Scientist: The target is the DUF2188 domain-containing protein from Bradyrhizobium, possibly one domain of it.
Target sequence: MAGVQYFVTRYKGQWAVSLKDVYSGPYATEQEAIGVAVESAHEQGQAGNDAQVLVQGHDNRFRSEWVYGCDPYPPG
Starting binder, a nanobody numbered straight along its chain: QVQLQESGGGLVQAGGSLRLSCAASGNISSGAFMGWYRQAPGKEREFVAGIVFEVLLLYADSVKGRFTISRDNAKNTVYLQMNSLKPEDTAVYYCAVANPATSKLSGDADYWGQGTQVTVSS

In silico complex, binder last:
């Protein structure tokens, strides 16, 4: 299934958003990075692509944070 | 079909500035990635900067803080403002469009412009 995955990752005490192998940031907070990623993922979904945002947790595992078509936009 | 037309390249002294423009014609999805790549003689083409919509701005580490990408969706046009230019920025700069669902972004894209030469003299 073709889709666009945005990864919100920790970056030197701040945050970054990765898309494929390129990066956006830094962002001062996790929520700021999530906000940018979700806005971009929402536009991808409006354009017909599957899209989701994943966030790096303290254990370096990624959790699903937002999925187009499943979670509300704007997020609550 | 998408056609891309770059402009704004040229010769500039180190420390100078240039602004590249890329006008796209045809149907570009609102979700499409638009970006700039560059290729110096004898080297592989490399990612420089990209933008998804007007929201997500992406930069290679080598240009971060010096280059700024922007997009005018109404005109399907992407701009690259290049400041503090260095001789190692000398290359042919290519505009490209990709679908981030299916393409790698660091080295590949769906549509390419013809390129514009940027030469930075010391």
């Amino acid at each position: 299934m073709a889709g666009v995955q945005y990864f919100v990752t920790r970056y030197k005490g701040q945050w970054a958003v990765s898309l494929k192998d390129v990066y956006s940031g830094p962002y001062a907070t996790e929520q700021e990075a999530i906000g940018v990623a979700v806005e971009s993922a929402h536009e991808q979904g409006q354009a017909g692509n599957d899209a989701q945002v994943l966030v790096q947790g303290h254990d370096n595992r990624f959790r699903s944070e937002w999925v187009y078509g499943c979670d509300p936009y704007p997020p609550g | 079909q998408v056609q891309l037309q770059e402009s704004g390249g040229g010769l500039v002294q180190a420390g100078g500035s240039l602004r590249l423009s890329c006008a796209a014609s045809g149907n570009i999805s609102s979700g499409a990635f638009m970006g700039w790549y560059r290729q110096a003689p004898g080297k592989e083409r490399e990612f420089v900067a990209g933008i998804v919509f007007e929201v997500l701005l992406l930069y290679a580490d080598s240009v971060k803080g010096r280059f700024t990408i922007s997009r005018d969706n109404a005109k399907n046009t992407v701009y690259l403002q290049m400041n503090s230019l260095k001789p190692e920025d000398t290359a042919v700069y290519y505009c490209a469009v990709a679908n981030p669902a299916t393409s790698k972004l660091s080295g590949d894209a769906d549509y390419w412009g013809q390129g514009t030469q940027v030469t930075v003299s010391s």
Every structure here, and every shift in binding, comes from computation and not from a laboratory measurement. Trial 1 makes two swaps in CDR2, F53→Q/L57→N. What do the old residues touch?

Colleague: F53 rests against E43 and Q44 on a target helix. L57 uses its backbone to hydrogen-bond S24, on a strand. With both swapped, the design ranks far lower, so the starting design remains the incumbent. The model can't place the variant reliably, so there are no new contacts to read. A likely reason is that both swaps replace greasy side chains with polar ones, though the pair can't be separated.

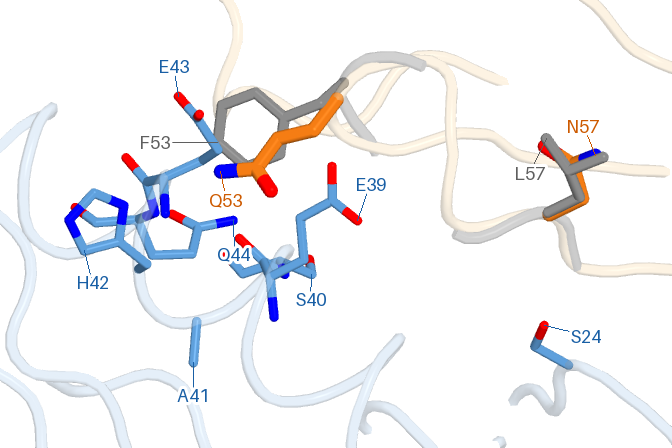
F53→Q/L57→N laid onto the earlier design's pose, near target residues S24, E43 and Q44; old side chains are gray, new ones orange and the target's blue. The close-ups each come from a single predicted structure, whose polar contacts are dashed; some don't hold up in repeat predictions, and the text doesn't count them.

Scientist: Trial 2 is L58→Q/L105→F. One swap is in CDR2, the other in CDR3.

Colleague: L58 lies against the target's V22, Y23 and S24, while L105 covers L19, K20 and V22. Both sit over the same strand region. The modelled interaction gets far weaker, and the incumbent stays. Again there is no dependable placement. Polar Q58 probably suits the greasy surface around V22 poorly, but F105 arrives with it and may share the blame.

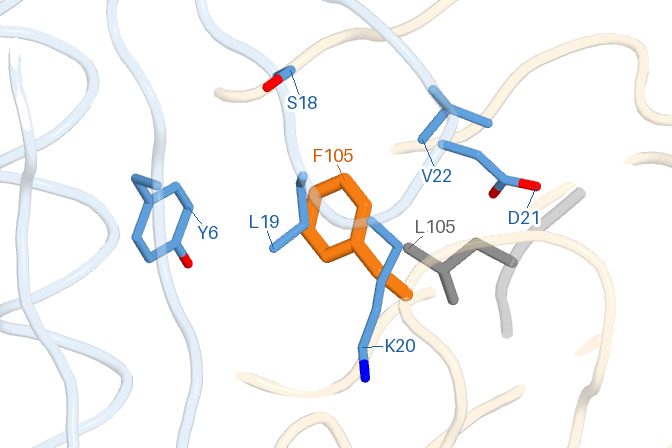
L105→F laid onto the earlier design's pose, near target residues L19, K20 and V22.

Scientist: Trial 3 returns to position 58 with a different residue: L58→F/S106→N. What does S106 do beforehand?

Colleague: S106, in CDR3, hydrogen-bonds the target's D21 through both its backbone and its side chain. L58 still covers V22, Y23 and S24. This variant ranks far higher and becomes the incumbent. F58 keeps all three of its neighbours and adds L19. N106 only rests against D21, without the hydrogen bonds. Nearby, the binder's F33 now reaches V22, and L56 shifts from L19 and S24 towards S40. The larger aromatic ring at 58 plausibly covers more of the greasy patch, but the trial doesn't show how much each swap contributes.

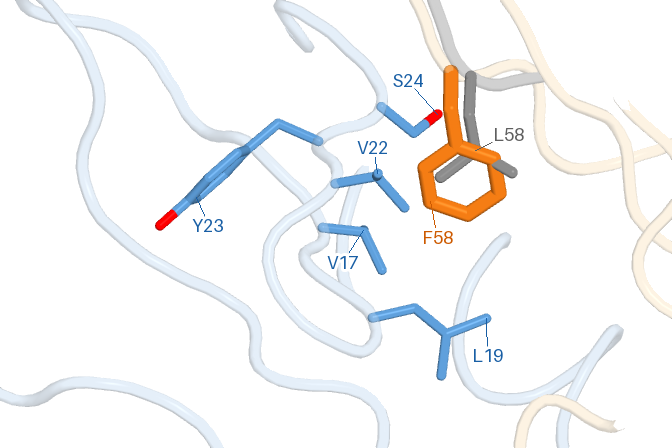
L58→F beside target residues L19, V22, Y23 and S24.

Scientist: Trial 4 changes one residue of that new incumbent, F58→M. M is also greasy, but it has no ring. How does it fare?

Colleague: It ranks far lower, and F58 stays. M58 still touches V22, Y23 and S24 but loses L19, and F33 lets go of V22. L56 moves too, regaining L19 and S24 while giving up V36 and S40. Because this is a single swap, the loss belongs to it. The inference is that a flexible, non-aromatic chain fills this spot less well than a ring.

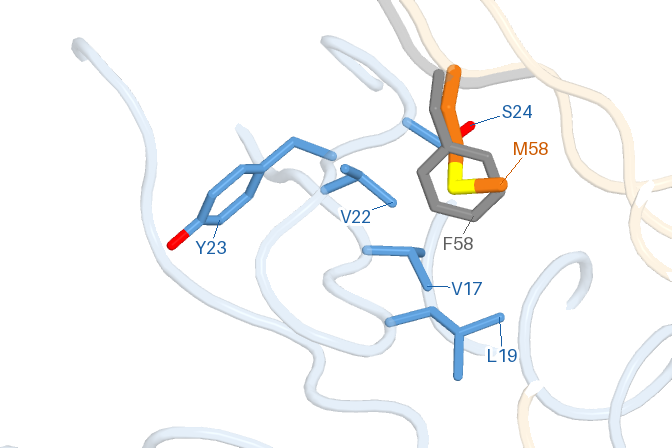
F58→M beside target residues L19, V22, Y23 and S24.

Scientist: Trial 5 takes the two residues just before it, L56→I/L57→Y. Where does L56 sit now?

Colleague: It sits between a strand and a helix of the target, touching Y6 and V17 on one side and V36 and S40 on the other. L57 still makes its backbone hydrogen bond to S24. The modelled interaction gets far weaker with the pair, and the incumbent is unchanged. No trustworthy pose emerges. I56 is as greasy as L56 but differently branched, so shape may matter here; equally, the bulkier Y57 could be the problem.

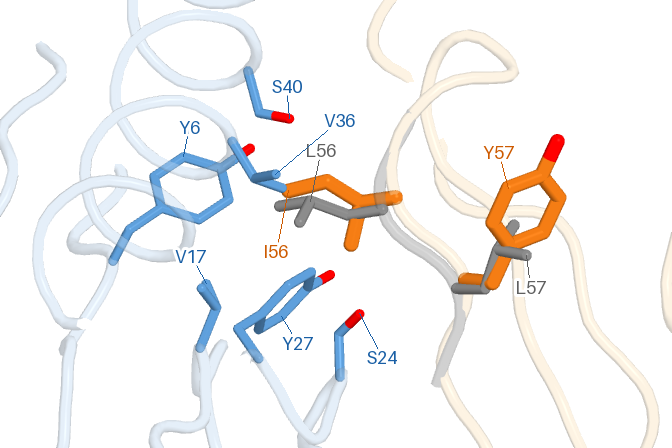
L56→I/L57→Y near target residues Y6, V17, S24, V36 and S40.

Scientist: Trial 6 is L57→F/A101→P, which brings in CDR3. What does A101 contribute?

Colleague: A101 nestles against the target's A2, G3 and V4, and its backbone hydrogen-bonds K20. L57 has its backbone bond to S24. The double swap ranks far lower, leaving the incumbent in place, and the variant's contacts can't be read with any confidence. One plausible cause is P101: proline has no backbone NH to offer and is rigid. F57 is changed at the same time, so that remains a suspicion.

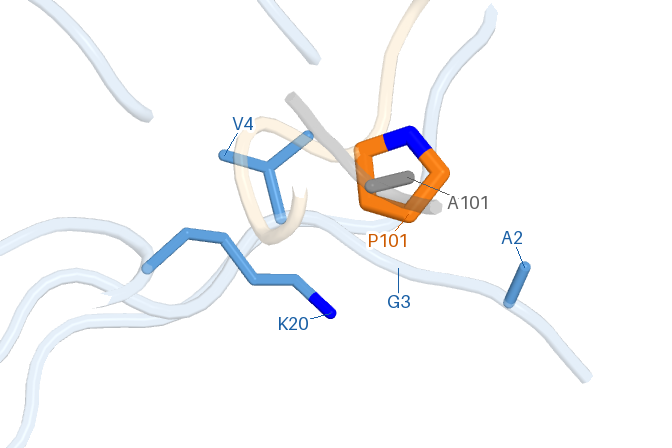
A101→P laid onto the earlier design's pose, near target residues A2, G3, V4 and K20.

Scientist: Trial 7 is L56→F/F58→M. It puts a ring at 56 and takes one away at 58, where F58 covers L19, V22, Y23 and S24.

Colleague: The modelled interaction gets far weaker, so neither swap is carried forward. Yet the local contacts look full. F56 keeps L56's neighbours Y6, V17, V36 and S40 and adds L19 and S24, while M58 touches the same four residues as F58. The visible losses lie elsewhere: F33 leaves V22 and V55 leaves E39. Those contacts don't account for so large a drop. It does agree with trial 4, where M58 alone fares badly.

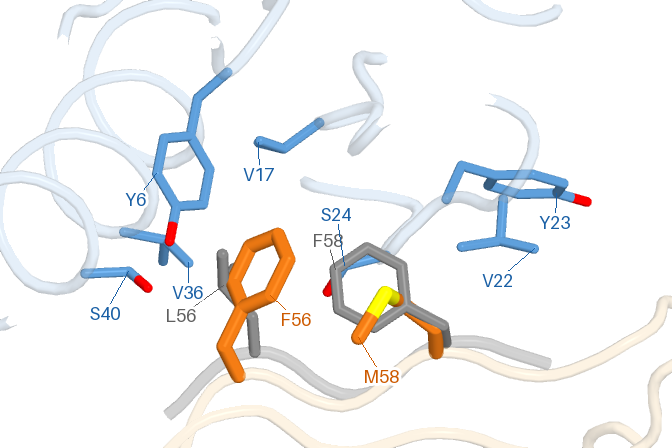
L56→F/F58→M near target residues Y6, V17, V22, Y23, V36 and S40.

Scientist: Trial 8 is F53→W/Y59→A. Position 53 gets a larger aromatic, and Y59 is cut back to a small residue. What is Y59's role?

Colleague: Its backbone pairs with the backbone of the target's Y23 through a hydrogen bond, while F53 leans on E43 and Q44. The variant ranks far lower and the incumbent holds. With no reliable pose, the new contacts are unknown. W53 may be too bulky beside the helix, or A59 may remove useful bulk; the trial can't tell these apart.

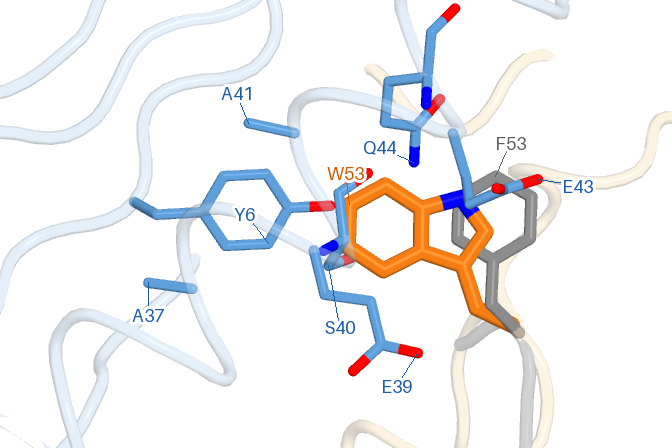
F53→W laid onto the earlier design's pose, near target residues S40, E43 and Q44.

Scientist: Trial 9 is F53→V/L57→F, so position 53 gets a smaller greasy residue and F57 appears again, this time without P101.

Colleague: This one ranks about level with the incumbent, which therefore stays. V53 touches S40 and E43 in place of E43 and Q44. F57 keeps the backbone hydrogen bond to S24, and A101 loses A2. Both new residues are still greasy, which may be why the pair is tolerated, although one swap could be masking the other.

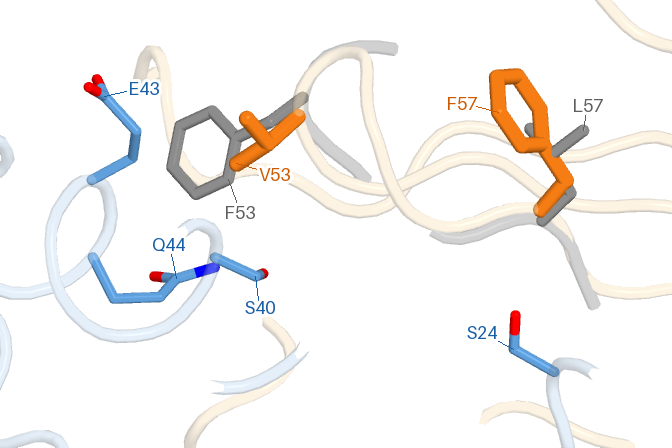
F53→V/L57→F near target residues S24, S40, E43 and Q44.

Scientist: Trial 10 is S29→D/N106→G. What are the old residues doing?

Colleague: S29, in CDR1, has no lasting contact with the target. N106 rests against D21. The new version ranks higher and takes over as the incumbent. D29 hydrogen-bonds the target's N49, in a loop, and G106 bonds D21 through its backbone. A101 no longer touches A2. A plausible reading is that charged D29 finds a polar partner, while G106, having no side chain, allows a close backbone approach. The credit is shared, since the swaps come together.

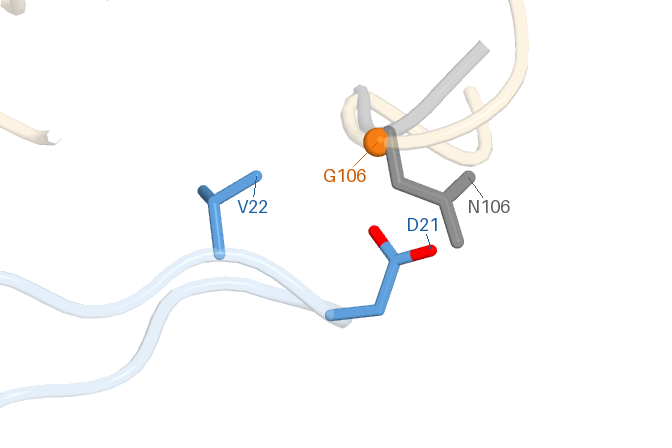
N106→G beside target residues D21 and V22.

Scientist: Trial 11 is a single swap, L56→Q. The old side chain still touches Y6, V17, V36 and S40.

Colleague: The design ranks far lower, and L56 is retained. The model offers no placement it can stand behind. Here the loss does belong to one residue. Most likely, Q's polar end is poorly suited to a pocket lined by V17 and V36, although S40 is polar.

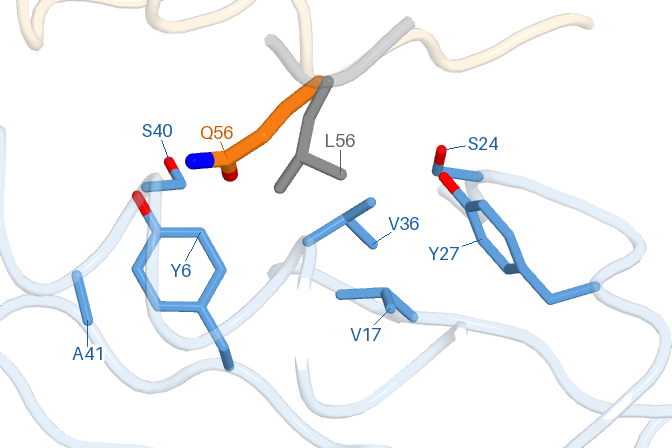
L56→Q laid onto the earlier design's pose, near target residues Y6, V17, V36 and S40.

Scientist: Trial 12 tries F at 56 again, now with F58 intact: L56→F/S103→L. Does S103 touch anything?

Colleague: Only K20, and marginally. The modelled interaction gets far weaker, and the incumbent survives. This time F56 has no dependable pose, nor does L103. F56 may be too large for the space L56 fills, but greasy L103 near charged K20 could also contribute.

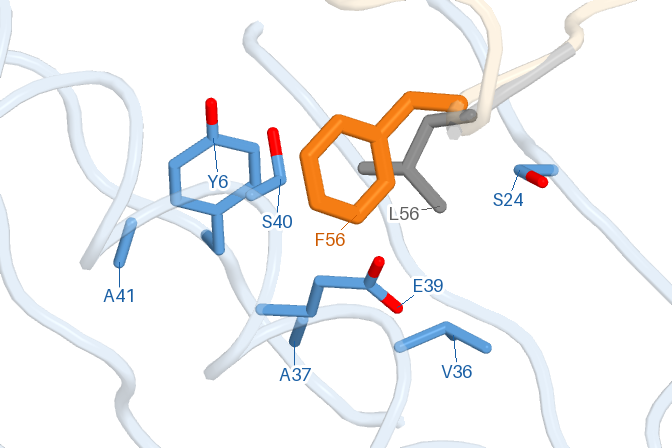
L56→F laid onto the earlier design's pose, near target residues Y6, S24, V36 and S40.

Scientist: Trial 13 is F33→R/V55→I. F33 is in CDR1 and V55 in CDR2.

Colleague: F33 rests on the target's V22, and V55 sits against E39 on the helix. The pair ranks far lower, so both old residues remain. No contacts can be read from the variant. The more obvious suspect is R33, which sets a positive charge against greasy V22. I55 is a milder change, but it isn't cleared.

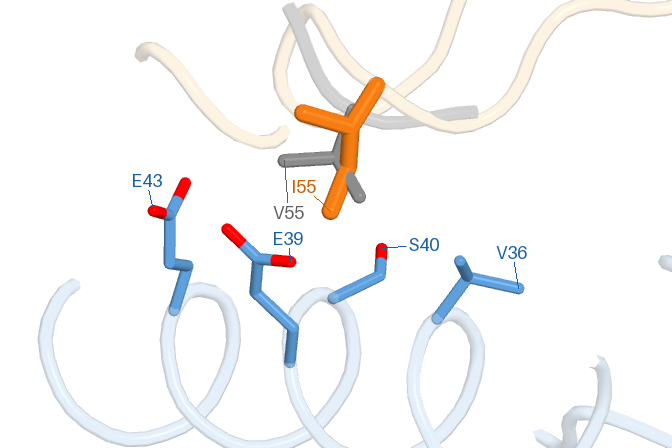
V55→I laid onto the earlier design's pose, near target residues V36, E39, S40 and E43.

Scientist: Trial 14 is F58→M/G106→L. F58 covers L19, V22, Y23 and S24, and G106 makes its backbone bond to D21.

Colleague: The modelled interaction gets far weaker, and the incumbent keeps its place. The pose is unreliable. M58 already fails alone in trial 4, albeit in an earlier incumbent, so it probably contributes here. L106 would also put a greasy side chain beside the charged D21, but its own effect is not isolated.

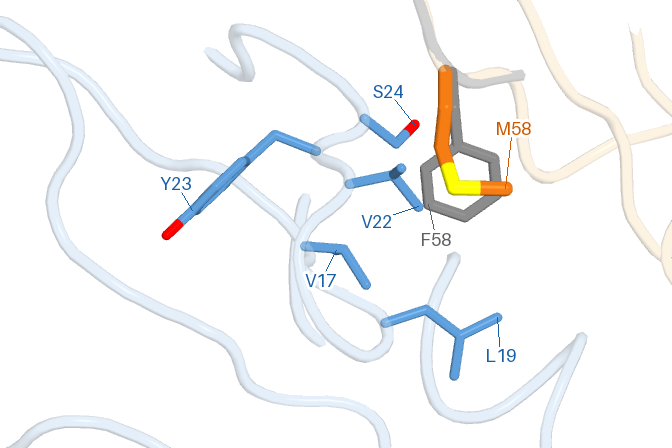
F58→M laid onto the earlier design's pose, near target residues L19, V22, Y23 and S24.

Scientist: Trial 15 is V55→T alone. The two are similar in size, but T carries a hydroxyl. V55 touches E39.

Colleague: It ranks higher, and T55 joins the incumbent. T55 hydrogen-bonds E43 on the target's helix, while neighbouring L56 loses V36. The gain belongs to this swap, and the likely reason is simple: a polar side chain suits an acidic neighbour better than a greasy one does.

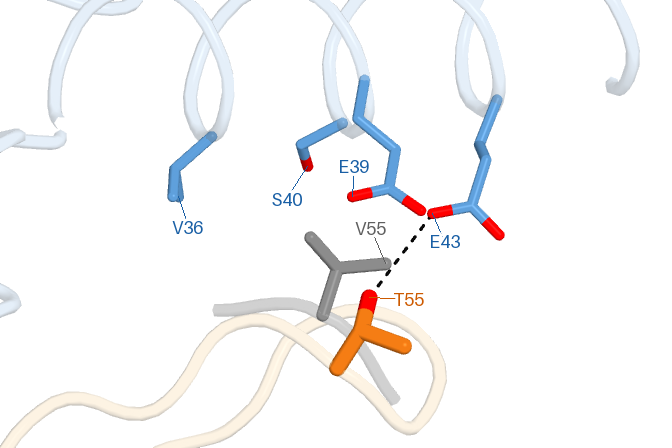
V55→T near target residues V36, E39, S40 and E43.

Scientist: Trial 16 goes back to CDR1 with D29→H/G31→N. D29 bonds N49, and G31 uses its backbone to bond Q44.

Colleague: The variant ranks lower, though not drastically, and the incumbent stands. H29 has no steady partner, and N31 only grazes Q44, A47 and N49. In CDR3, P100 gains L19 while A101 loses V4. Losing both polar links probably explains the drop, but the two swaps can't be weighed separately.

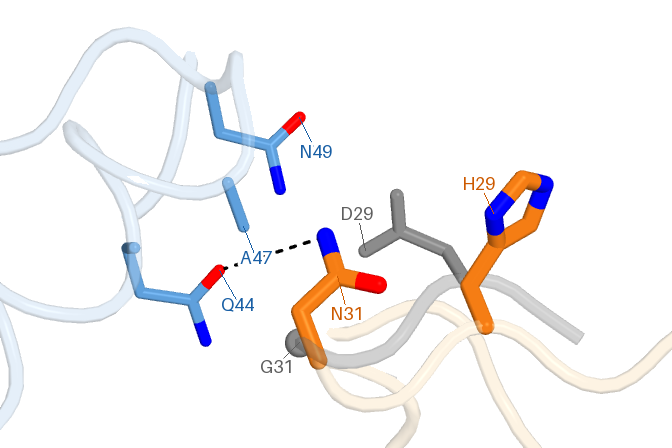
D29→H/G31→N near target residues Q44, A47 and N49.

Scientist: Trial 17 is S30→H/F53→N. S30 makes only slight contact with A47, and F53 is still on E43 and Q44.

Colleague: It ranks lower, so the incumbent continues. H30 rests on E43, and N53 touches S40 and E43. L56 regains V36, and S103 gains a backbone hydrogen bond to K20. Against that, three hydrogen bonds vanish: D29 to N49, T55 to E43, and the binder's D61 to Y11. Those losses may outweigh the gains, and polar N53 also gives up F53's greasy surface.

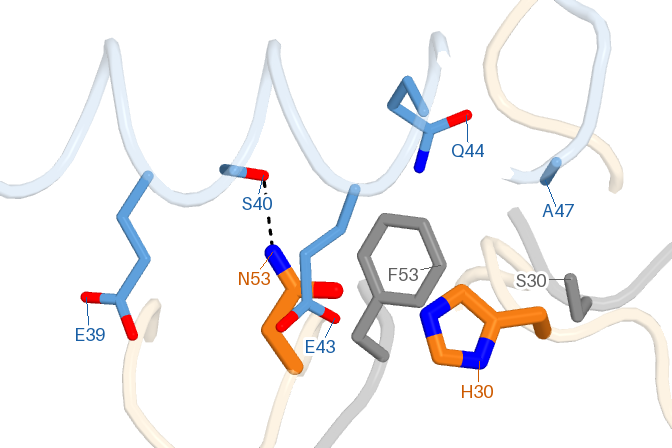
S30→H/F53→N near target residues S40, E43, Q44 and A47.

Scientist: Trial 18 is F53→Y/T102→V. Y53 is F53 plus a hydroxyl, and T102 has only faint contact with K20.

Colleague: The modelled interaction gets far weaker, and neither swap is kept. Y53 does stay on E43 and Q44, and its side chain hydrogen-bonds their backbone. V102 is as marginal as T102. Elsewhere, D29 loses N49, T55 loses E43, and D61 loses its salt bridge with K12. Those losses fit the direction, but the contacts don't show why the drop is so large.

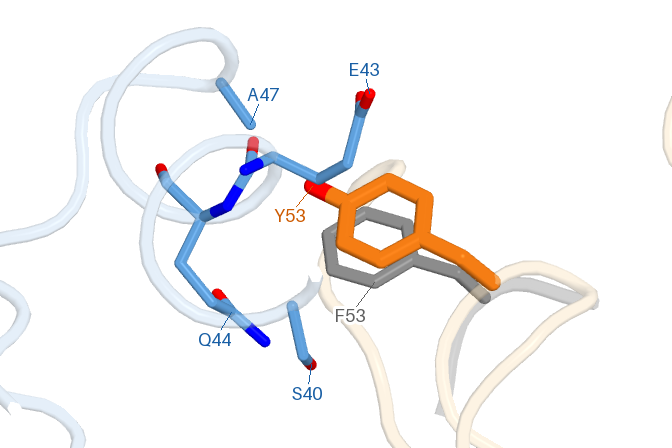
F53→Y near target residues S40, E43, Q44 and A47.

Scientist: Which design ends up best overall, and how does it differ from the start?

Colleague: The incumbent from trial 15. It carries S29→D/V55→T/L58→F/S106→G and ranks far higher than the starting design, with a confidently modelled interface.
Best design: QVQLQESGGGLVQAGGSLRLSCAASGNIDSGAFMGWYRQAPGKEREFVAGIVFETLLFYADSVKGRFTISRDNAKNTVYLQMNSLKPEDTAVYYCAVANPATSKLGGDADYWGQGTQVTVSS

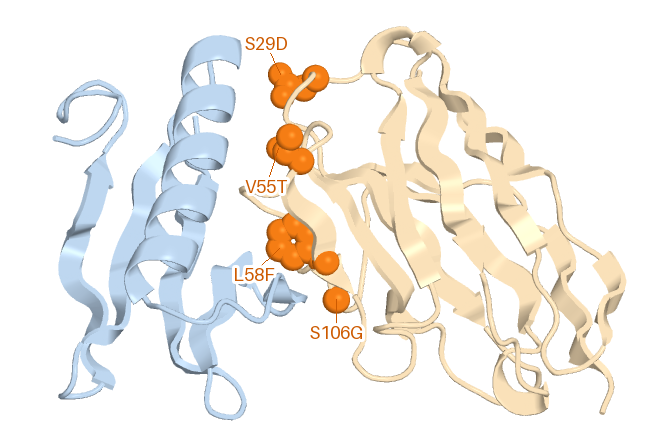
The whole final complex, with the target pale blue, the binder pale orange and the side chains that differ from the start shown as orange spheres.

Scientist: So what does this target want from a binder?

Colleague: The predictions favor a greasy centre with polar contacts around it. At 58, they favor aromatic F over L19, V22, Y23 and S24; M is clearly worse alone, and Q fails in a pair. At 56, keep L: Q fails alone, while I and F fail only in company. F33 and L105 add greasy cover near V22, though their swaps were never tested singly.

Position 53, facing E43 and Q44, favors F. V looks tolerable alongside F57, whereas Q, N, W and Y all sit in lower-ranked pairs. At 57, the backbone bond to S24 seems to matter more than the exact greasy side chain, since F57 is tolerated in one pair.

Around the edge, T55 is the clearest polar gain, reaching E43. D29 towards N49 and G106 towards D21 are favored together, with credit unresolved. G31 looks worth keeping for its backbone bond to Q44, and A101 for its bond to K20; P101 is suspect but unproven. D61, near Y11 and K12, also seems worth preserving.

What to avoid, then, is a polar side chain at 56, the loss of the ring at 58, and, more tentatively, a positive charge at 33 or extra bulk at 106.